The target is a bacterial polymerase nucleotidyl transferase domain-containing protein.

Target sequence: MNKDTKKKIQEITKKIVKEYKPEKIILFGSYAWGVPHEDSDVDLLIVKNTTRPPRKRIEKIDRLFMRRDIPMDFLVYTPKELREKISLDRNLFLEDIVKNGITLYASN

Starting nanobody, numbered sequentially along the chain: QVQLVESGGGLVQPGGSLRLSCAASGFTEEEIRKSAMGWFRQAPGQGLEAVAAINGKGDYTYYADSVKGRFTISRDNSKNTLYLQMNSLRAEDTAVYYCAASEGDDIIILISFDYWGQGTLVTVSS

A model of the two together, with the target as the first chain:
Amino acid sequence: MNKDTKKKIQEITKKIVKEYKPEKIILFGSYAWGVPHEDSDVDLLIVKNTTRPPRKRIEKIDRLFMRRDIPMDFLVYTPKELREKISLDRNLFLEDIVKNGITLYASN
Amino acid sequence: QVQLVESGGGLVQPGGSLRLSCAASGFTEEEIRKSAMGWFRQAPGQGLEAVAAINGKGDYTYYADSVKGRFTISRDNSKNTLYLQMNSLRAEDTAVYYCAASEGDDIIILISFDYWGQGTLVTVSS
């Protein structure tokens, strides 16, 4: 990951932490595991304990980034939803993110 | 210029304890208050893992799930020193442990560490 892209991801992360106050943010996809190219998304799993429906969570995050220097993709799950999808539904994609993704932020 | 030097690594039996120290130099007093510090580790054949981190003021901490309840991070800004108290050690804690520091702000962002020490080896073996 080059220095300029790392700074962009840091700034995205800081803004989400400040404005949304999630429990955890995990980077996945090509910037975490692969070889990113100019069209690659910054893929973030955001863990937030919330009662809002999934659509409203994404809308909130999207509003923080009305102008984008880099493409971004967001997944937002509660801790409970994430546990259920991994343990009960055996979601291998989410399991891979949680086990092998790059943790950018976690609250106590 | 900023330098970080780790110490306190060694060989210990499972269930034992070690305390790691990291001496930081080259920071001004104001930079210290703005510099998050942390411990990262790399086991043989594994990637780099964030273990614990603490913000410049010392009022926010991060711990990896694998070490919560067993490890305690602390800092002494008057001595520019970071500590990691490691209790109830397990074989899977075997790794080279690195001290790191940021030029960042009060928010601990785990990819924002700019300065790195040389590492100290911790081996947990029966």
């Amino acid at each position: 990951m080059n220095k300029d892209t790392k700074k962009k991801i840091q700034e995205i992360t800081k803004k989400i932490v400040k404005e949304y106050k999630p429990e955890k943010i995990i980077l996945f996809g090509s910037y975490a595991w692969g070889v990113p190219h100019e069209d690659s998304d910054v893929d973030l799993l955001i863990v937030k304990n919330t009662t809002r429906p999934p659509r409203k969570r994404i809308e909130k995050i999207d509003r923080l980034f009305m102008r984008r220097d880099i493409p971004m993709d967001f997944l937002v799950y509660t801790p409970k939803e994430l546990r259920e999808k991994i343990s009960l539904d055996r979601n291998l994609f989410l399991e891979d993110i949680v086990k092998n993704g790059i943790t950018l932020y976690a609250s106590n | 210029q900023v330098q970080l030097v780790e110490s306190g690594g060694g060989l210990v039996q499972p269930g034992g304890s070690l305390r790691l120290s990291c001496a930081a130099s080259g920071f001004t007093e104001e930079e210290i208050r703005k510099s998050a510090m942390g411990w990262f580790r790399q086991a043989p054949g594994q990637g780099l893992e964030a273990v614990a981190a603490i913000n410049g003021k010392g009022d926010y901490t991060y711990y990896a799930d694998s070490v919560k309840g067993r490890f305690t991070i602390s800092r002494d800004n008057s001595k520019n020193t970071l500590y990691l108290q490691m209790n109830s050690l397990r074989a899977e804690d075997t790794a080279v442990y690195y001290c790191a520091a940021s030029e960042g702000d009060d928010i601990i962002i785990l990819i924002s560490f700019d300065y790195w020490g040389q590492g100290t080896l911790v081996t947990v073996s029966s």

Every structure and binding outcome here is a prediction drawn from a modeled interface, with nothing measured.

## Design 1: CDR1 and CDR3 together

Which way, if any, do the binder replacements p.Ile32Leu, p.Lys34Ser, p.Ile107Pro and p.Ile108His move predicted binding? Upward, and this becomes the working design.

Binder Ile108 only grazes the target, whereas His108 lies against target Tyr105 through Asn108 and pairs backbones with Ala106. That probably helps, since binder Pro107 gives up its predecessor's faint contacts and positions 32 and 34 stay off the interface. The pose also shifts: binder Ile111 gains a backbone hydrogen bond with target Leu104, while binder Asp105 loses its salt bridge to target Lys14.

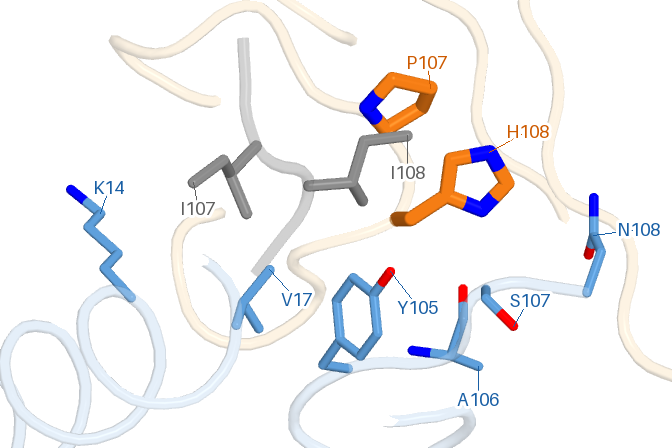
Replacements p.Ile108His and p.Ile107Pro, old side chains gray and new ones orange, with target Lys14, Val17 and Tyr105 through Asn108 in blue. Only one of the repeated predictions is pictured each time, with dashes for its possible hydrogen bonds; only those that persist from model to model count as bonds in the text.

## Design 2: Methionine at 109

Does a variant with p.Tyr62Gln, p.Ile109Met, p.Ser112Thr and p.Phe113Gln bind more tightly than the working design? No, it is predicted to bind far less tightly.

In the working design, binder Tyr62 rests on target Ala106, and binder Ile109 on target Lys14 and Tyr105. Flexible glutamine and methionine may fit these surfaces less snugly, but the variant has no reliable pose to inspect.

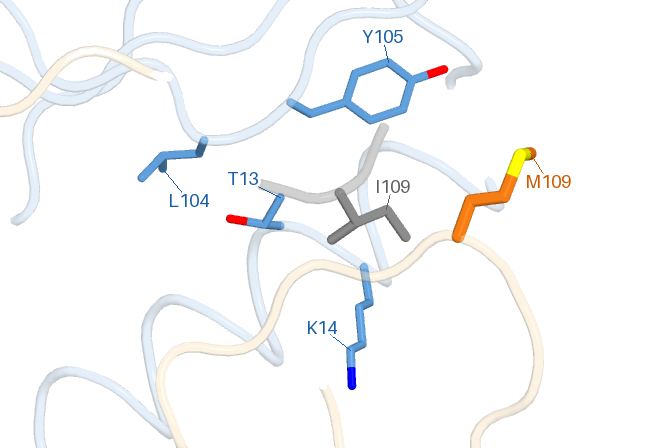
Replacement p.Ile109Met, overlaid on the earlier pose near target Lys14 and Tyr105.

## Design 3: Three CDR3 positions

Are p.His108Thr, p.Ile109Phe and p.Asp114Leu expected to enhance or reduce affinity? To reduce it sharply.

Binder Asp114 forms a salt bridge with target Lys6 and a hydrogen bond with target Gln10, and leucine's side chain can do neither. Threonine also offers less surface than His108. Either loss could matter, though the new contacts are uncertain.

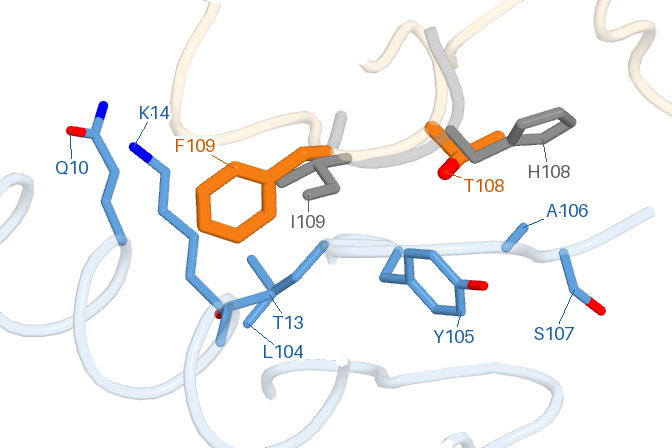
Replacements p.His108Thr and p.Ile109Phe, overlaid on the earlier pose near target Lys14, Tyr105 and Ala106.

## Design 4: Neighboring arginines

Where do p.Tyr62Phe, p.Ile109Arg and p.Leu110Arg take predicted binding? Steeply downward.

Binder Leu110 sits against target Thr103 and pairs backbones with Leu104. Two long, charged side chains plausibly disturb this hydrophobic stretch of CDR3, especially with the target's positive Lys14 beside binder position 109.

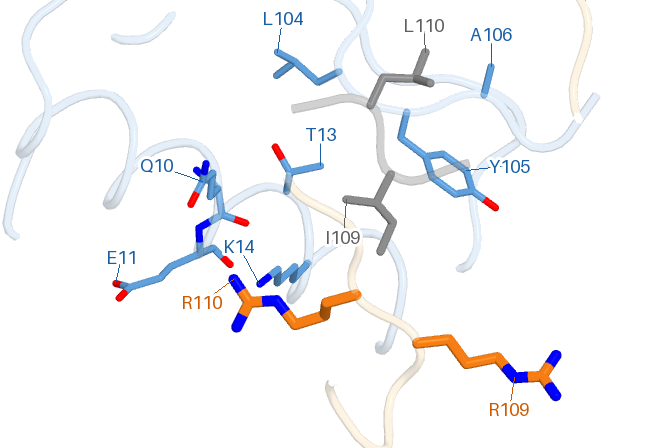
Replacements p.Ile109Arg and p.Leu110Arg, overlaid on the earlier pose near target Lys14, Leu104 and Tyr105.

## Design 5: Tyrosine at 109

Do p.Lys57Asp, p.Glu103Asp and p.Ile109Tyr tighten binding? No, the modeled binding is much weaker.

Binder Lys57 and Glu103 have no lasting target contacts, so suspicion falls on position 109. Tyrosine may be too bulky for isoleucine's place by target Lys14 and Tyr105, although the charge reversal at 57 could act indirectly.

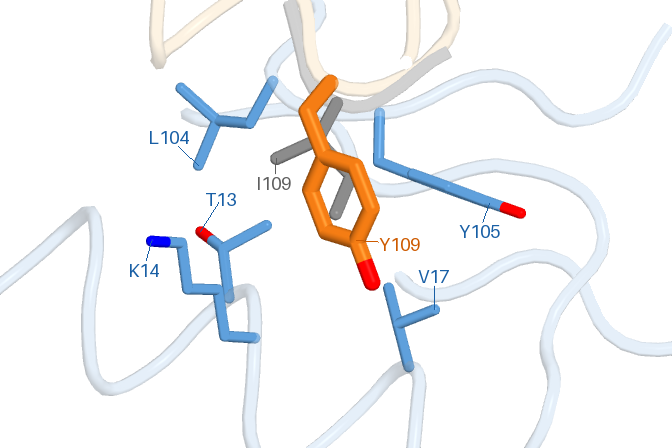
Replacement p.Ile109Tyr with target Thr13, Lys14, Val17 and Tyr105.

## Design 6: Moving a negative charge

Should we expect p.Tyr62Ser, p.Ser112Glu and p.Asp114Asn to raise or lower affinity? The prediction is a large drop.

Neutral asparagine cannot keep the salt bridge to target Lys6, and serine lacks the ring that covers target Ala106. Glutamate at binder position 112, though potentially within reach of target Lys14, evidently does not rescue the combination.

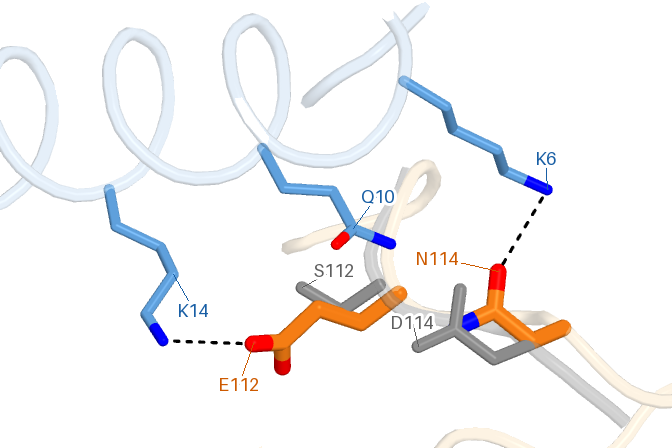
Replacements p.Asp114Asn and p.Ser112Glu with target Lys6, Gln10 and Lys14.

## Design 7: Two isoleucines, two serines

In what direction do p.Leu32Ile, p.Arg33Ser, p.Tyr60Ser and p.His108Ile move computed binding? Far downward.

Of these binder residues, only His108 steadily touches the target. Isoleucine makes only glancing contact there in the starting design, so its return probably loosens the hold on the target's C-terminal end.

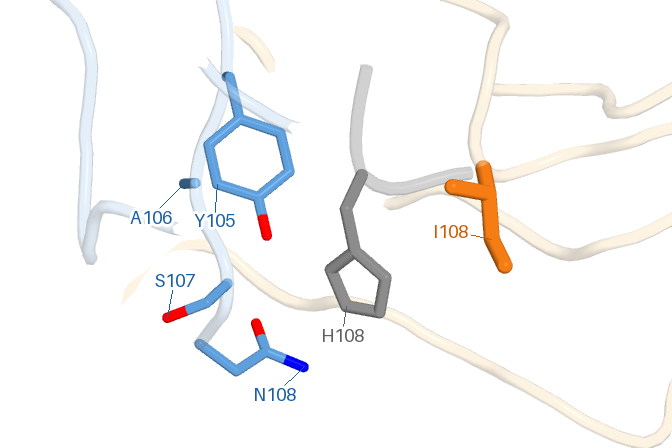
Replacement p.His108Ile, overlaid on the earlier pose near target Tyr105 through Asn108.

## Design 8: Lysine at 109

Does the binder hold on more tightly with p.Tyr62Thr, p.Ile109Lys and p.Asp114His? No, its predicted grip is far looser.

The replacements put a positive charge near target Lys14, remove the negative partner of target Lys6 and shrink the side chain on target Ala106. All could contribute, and no dependable pose emerges to tell them apart.

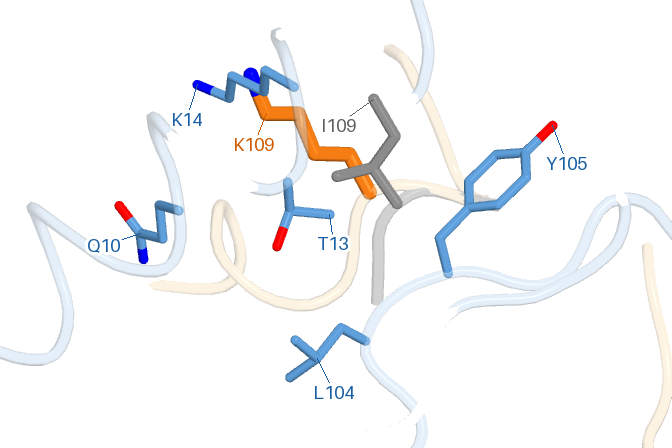
Replacement p.Ile109Lys, overlaid on the earlier pose near target Lys14 and Tyr105.

## Design 9: Glutamines and leucines

Is the combination of p.Thr61Gln, p.His108Gln, p.Ile109Leu and p.Ile111Leu expected to enhance or reduce affinity? To reduce it greatly.

Binder Ile111 nestles among target Lys6, Gln10, Thr13 and Leu104, bridging helix and strand. Leucine is similarly hydrophobic but branches differently, so shape may matter here. Losing binder His108 could equally explain the result.

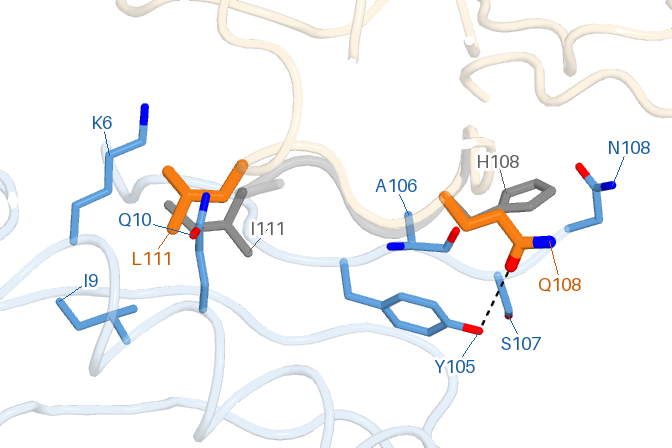
Replacements p.Ile111Leu and p.His108Gln with target Lys6, Gln10, Tyr105 and Ala106.

## Design 10: Positions 61, 62 and 113

Which way does predicted binding go with p.Thr61Tyr, p.Tyr62Arg and p.Phe113Leu? A long way down.

Binder Thr61 only brushes target Asn108, and binder Phe113 bonds to target Lys6 through its backbone, which leucine could in principle preserve. Trading Tyr62's ring for a charged chain on target Ala106 is therefore a plausible cause, though not an isolated one.

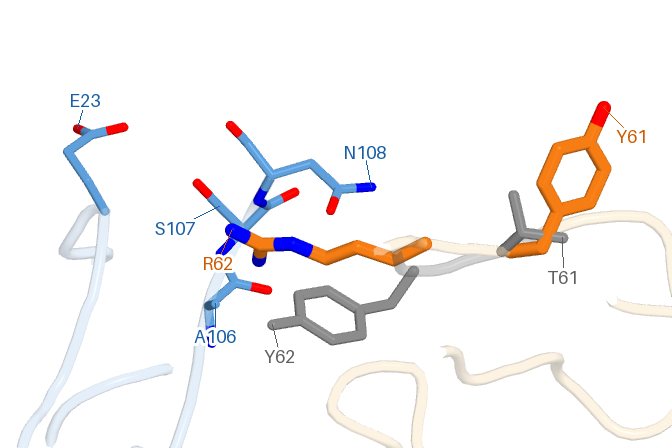
Replacements p.Tyr62Arg and p.Thr61Tyr, overlaid on the earlier pose near target Glu23, Ala106 and Asn108.

## Design 11: Tryptophan at 112

Do p.Tyr62Gln, p.His108Leu, p.Ile109Leu and p.Ser112Trp make a tighter binder than the working design? No, it is predicted to be much weaker.

Three side chains that cover target Tyr105 and Ala106 change at once. Tryptophan may also crowd the target helix, which the small binder Ser112 just skims at Gln10 and Lys14.

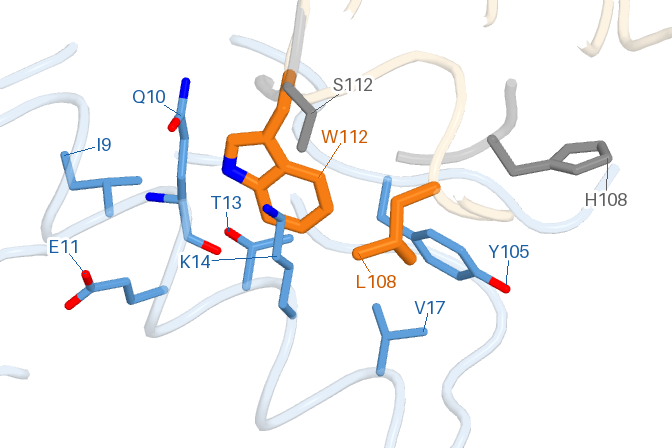
Replacements p.His108Leu and p.Ser112Trp, overlaid on the earlier pose near target Gln10, Lys14 and Tyr105.

## Design 12: Proline at 62

Is affinity expected to rise or fall with p.Tyr62Pro, p.His108Phe, p.Ile111Met and p.Asp114Ser? To fall heavily.

Proline may distort the binder backbone near target Ala106, methionine lacks Ile111's compact branching, and serine cannot form the salt bridge to target Lys6. Without a trustworthy pose, these remain possibilities.

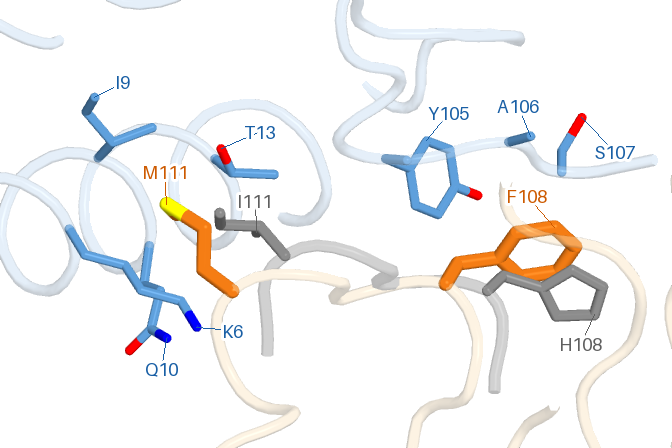
Replacements p.Ile111Met and p.His108Phe, overlaid on the earlier pose near target Lys6, Gln10 and Tyr105.

## Design 13: Serines in CDR1 and CDR2

In what direction, if any, do p.Glu29Ser and p.Tyr60Ser move predicted binding? Strongly upward, and both join the working design.

Neither binder position holds a steady target contact before or after, so the contacts do not explain the gain. Notice that p.Tyr60Ser also appears in design 7: a group's outcome says little about each member.

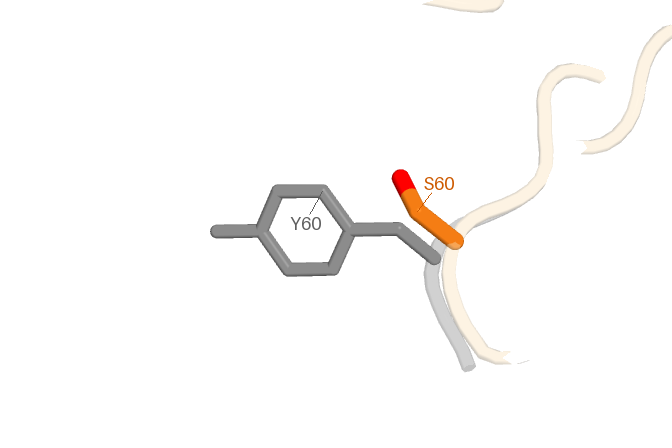
Replacement p.Tyr60Ser, with no target residue close enough to draw.

## Design 14: Leucine at 112

Does a variant with p.Asp59Ser, p.Gly104Asp and p.Ser112Leu bind more tightly than the working design? Yes, it is predicted to, and all three are carried forward.

Where binder Ser112 scarcely reaches target Gln10, Leu112 settles against both Gln10 and Lys14. These polar residues have hydrocarbon stems that suit a leucine. This is the likeliest source of the gain, since binder positions 59 and 104 remain without stable contacts.

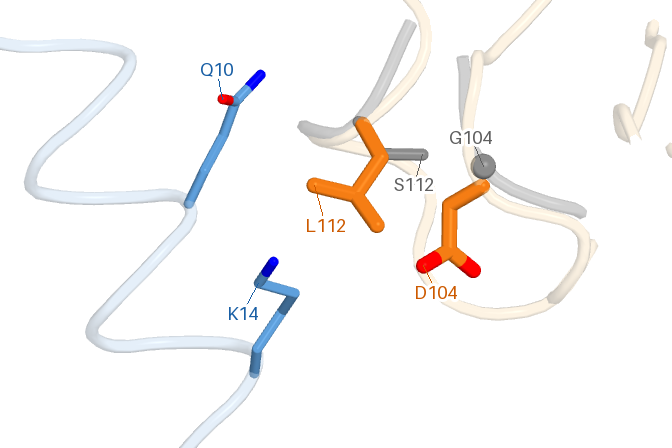
Replacements p.Ser112Leu and p.Gly104Asp with target Gln10 and Lys14.

## Design 15: Three rings

Are p.Thr61Tyr, p.Ile109Trp and p.Leu112His expected to enhance or reduce affinity? To reduce it by a wide margin.

Tryptophan may overfill binder Ile109's spot on target Tyr105, while the more polar histidine may lose leucine's fit against target Gln10 and Lys14. The variant cannot be placed with confidence.

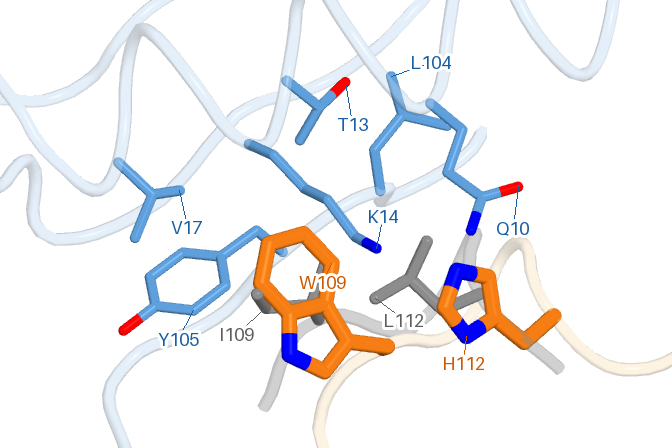
Replacements p.Ile109Trp and p.Leu112His with target Gln10, Lys14 and Tyr105.

## Design 16: Aspartate at 111

Where do p.His108Thr and p.Ile111Asp send modeled binding? Sharply downward.

Aspartate brings a charge to where binder Ile111 tucks between the target's helix and strand, and stripping water from a charge is costly. Threonine, also present in design 3, probably gives up some of His108's packing as well.

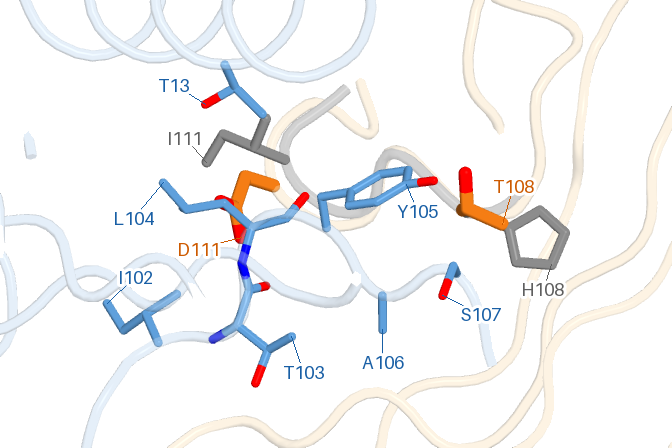
Replacements p.Ile111Asp and p.His108Thr, overlaid on the earlier pose near target Thr13, Leu104 and Tyr105.

## Design 17: Positions 108 and 110

Do p.His108Phe and p.Leu110Lys tighten binding? No, predicted binding is far weaker, and the working design stays.

Phenylalanine keeps a ring beside target Tyr105 through Ser107 but lacks histidine's hydrogen-bonding nitrogens. Lysine swaps leucine's compact contact with target Thr103 for a flexible, charged chain. Either could unsettle the backbone pairing.

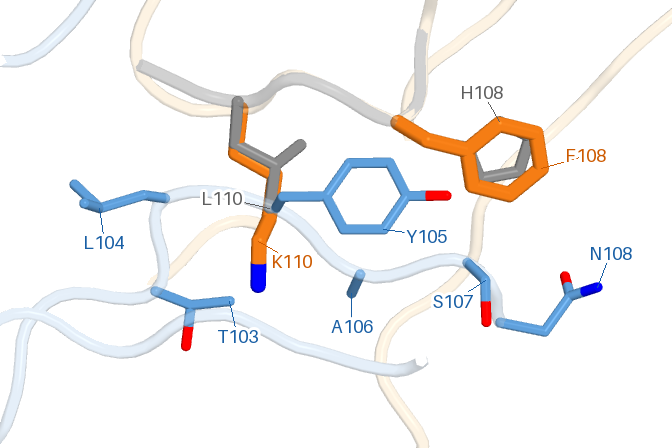
Replacements p.His108Phe and p.Leu110Lys, overlaid on the earlier pose near target Thr103 through Asn108.

## What the target wants

The best design overall is design 14, which includes the replacements from designs 1 and 13. It has a confidently modeled interface and is predicted to bind far better than the start.

Final sequence: QVQLVESGGGLVQPGGSLRLSCAASGFTSEELRSSAMGWFRQAPGQGLEAVAAINGKGSSTYYADSVKGRFTISRDNSKNTLYLQMNSLRAEDTAVYYCAASEDDDPHILILFDYWGQGTLVTVSS

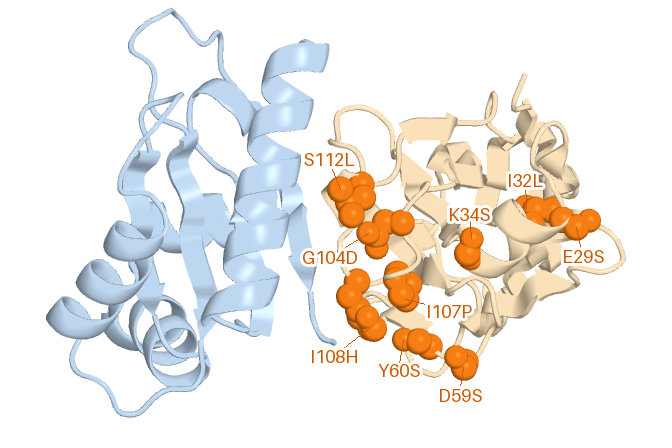
The final complex, target pale blue and binder pale orange, with side chains that differ from the start as orange spheres.

The predictions favor a CDR3 that pairs with the target's C-terminal strand while leaning on its N-terminal helix. Binder His108 supplies a ring that can hydrogen-bond, and its backbone pairs with target Ala106. Binder Ile109, Leu110 and Ile111 supply branched hydrophobic side chains, the latter two pairing backbones with target Leu104. From CDR2, Tyr62 adds an aromatic contact with target Ala106.

Along the helix, the favored binder has a medium-sized hydrophobic residue at 112 against target Gln10 and Lys14. Target Lys6 is met by the backbone of binder Phe113 and a negative charge at 114.

The predictions disfavor combinations that put charges at binder positions 109 to 111, place large rings at 109, or replace Tyr62, His108 or Asp114. Even sets containing isoleucine-to-leucine swaps fare poorly. Because no replacement is tested alone, each preference is an inference, but the favored route is to preserve this core and vary the positions around it, including those with no steady target contact.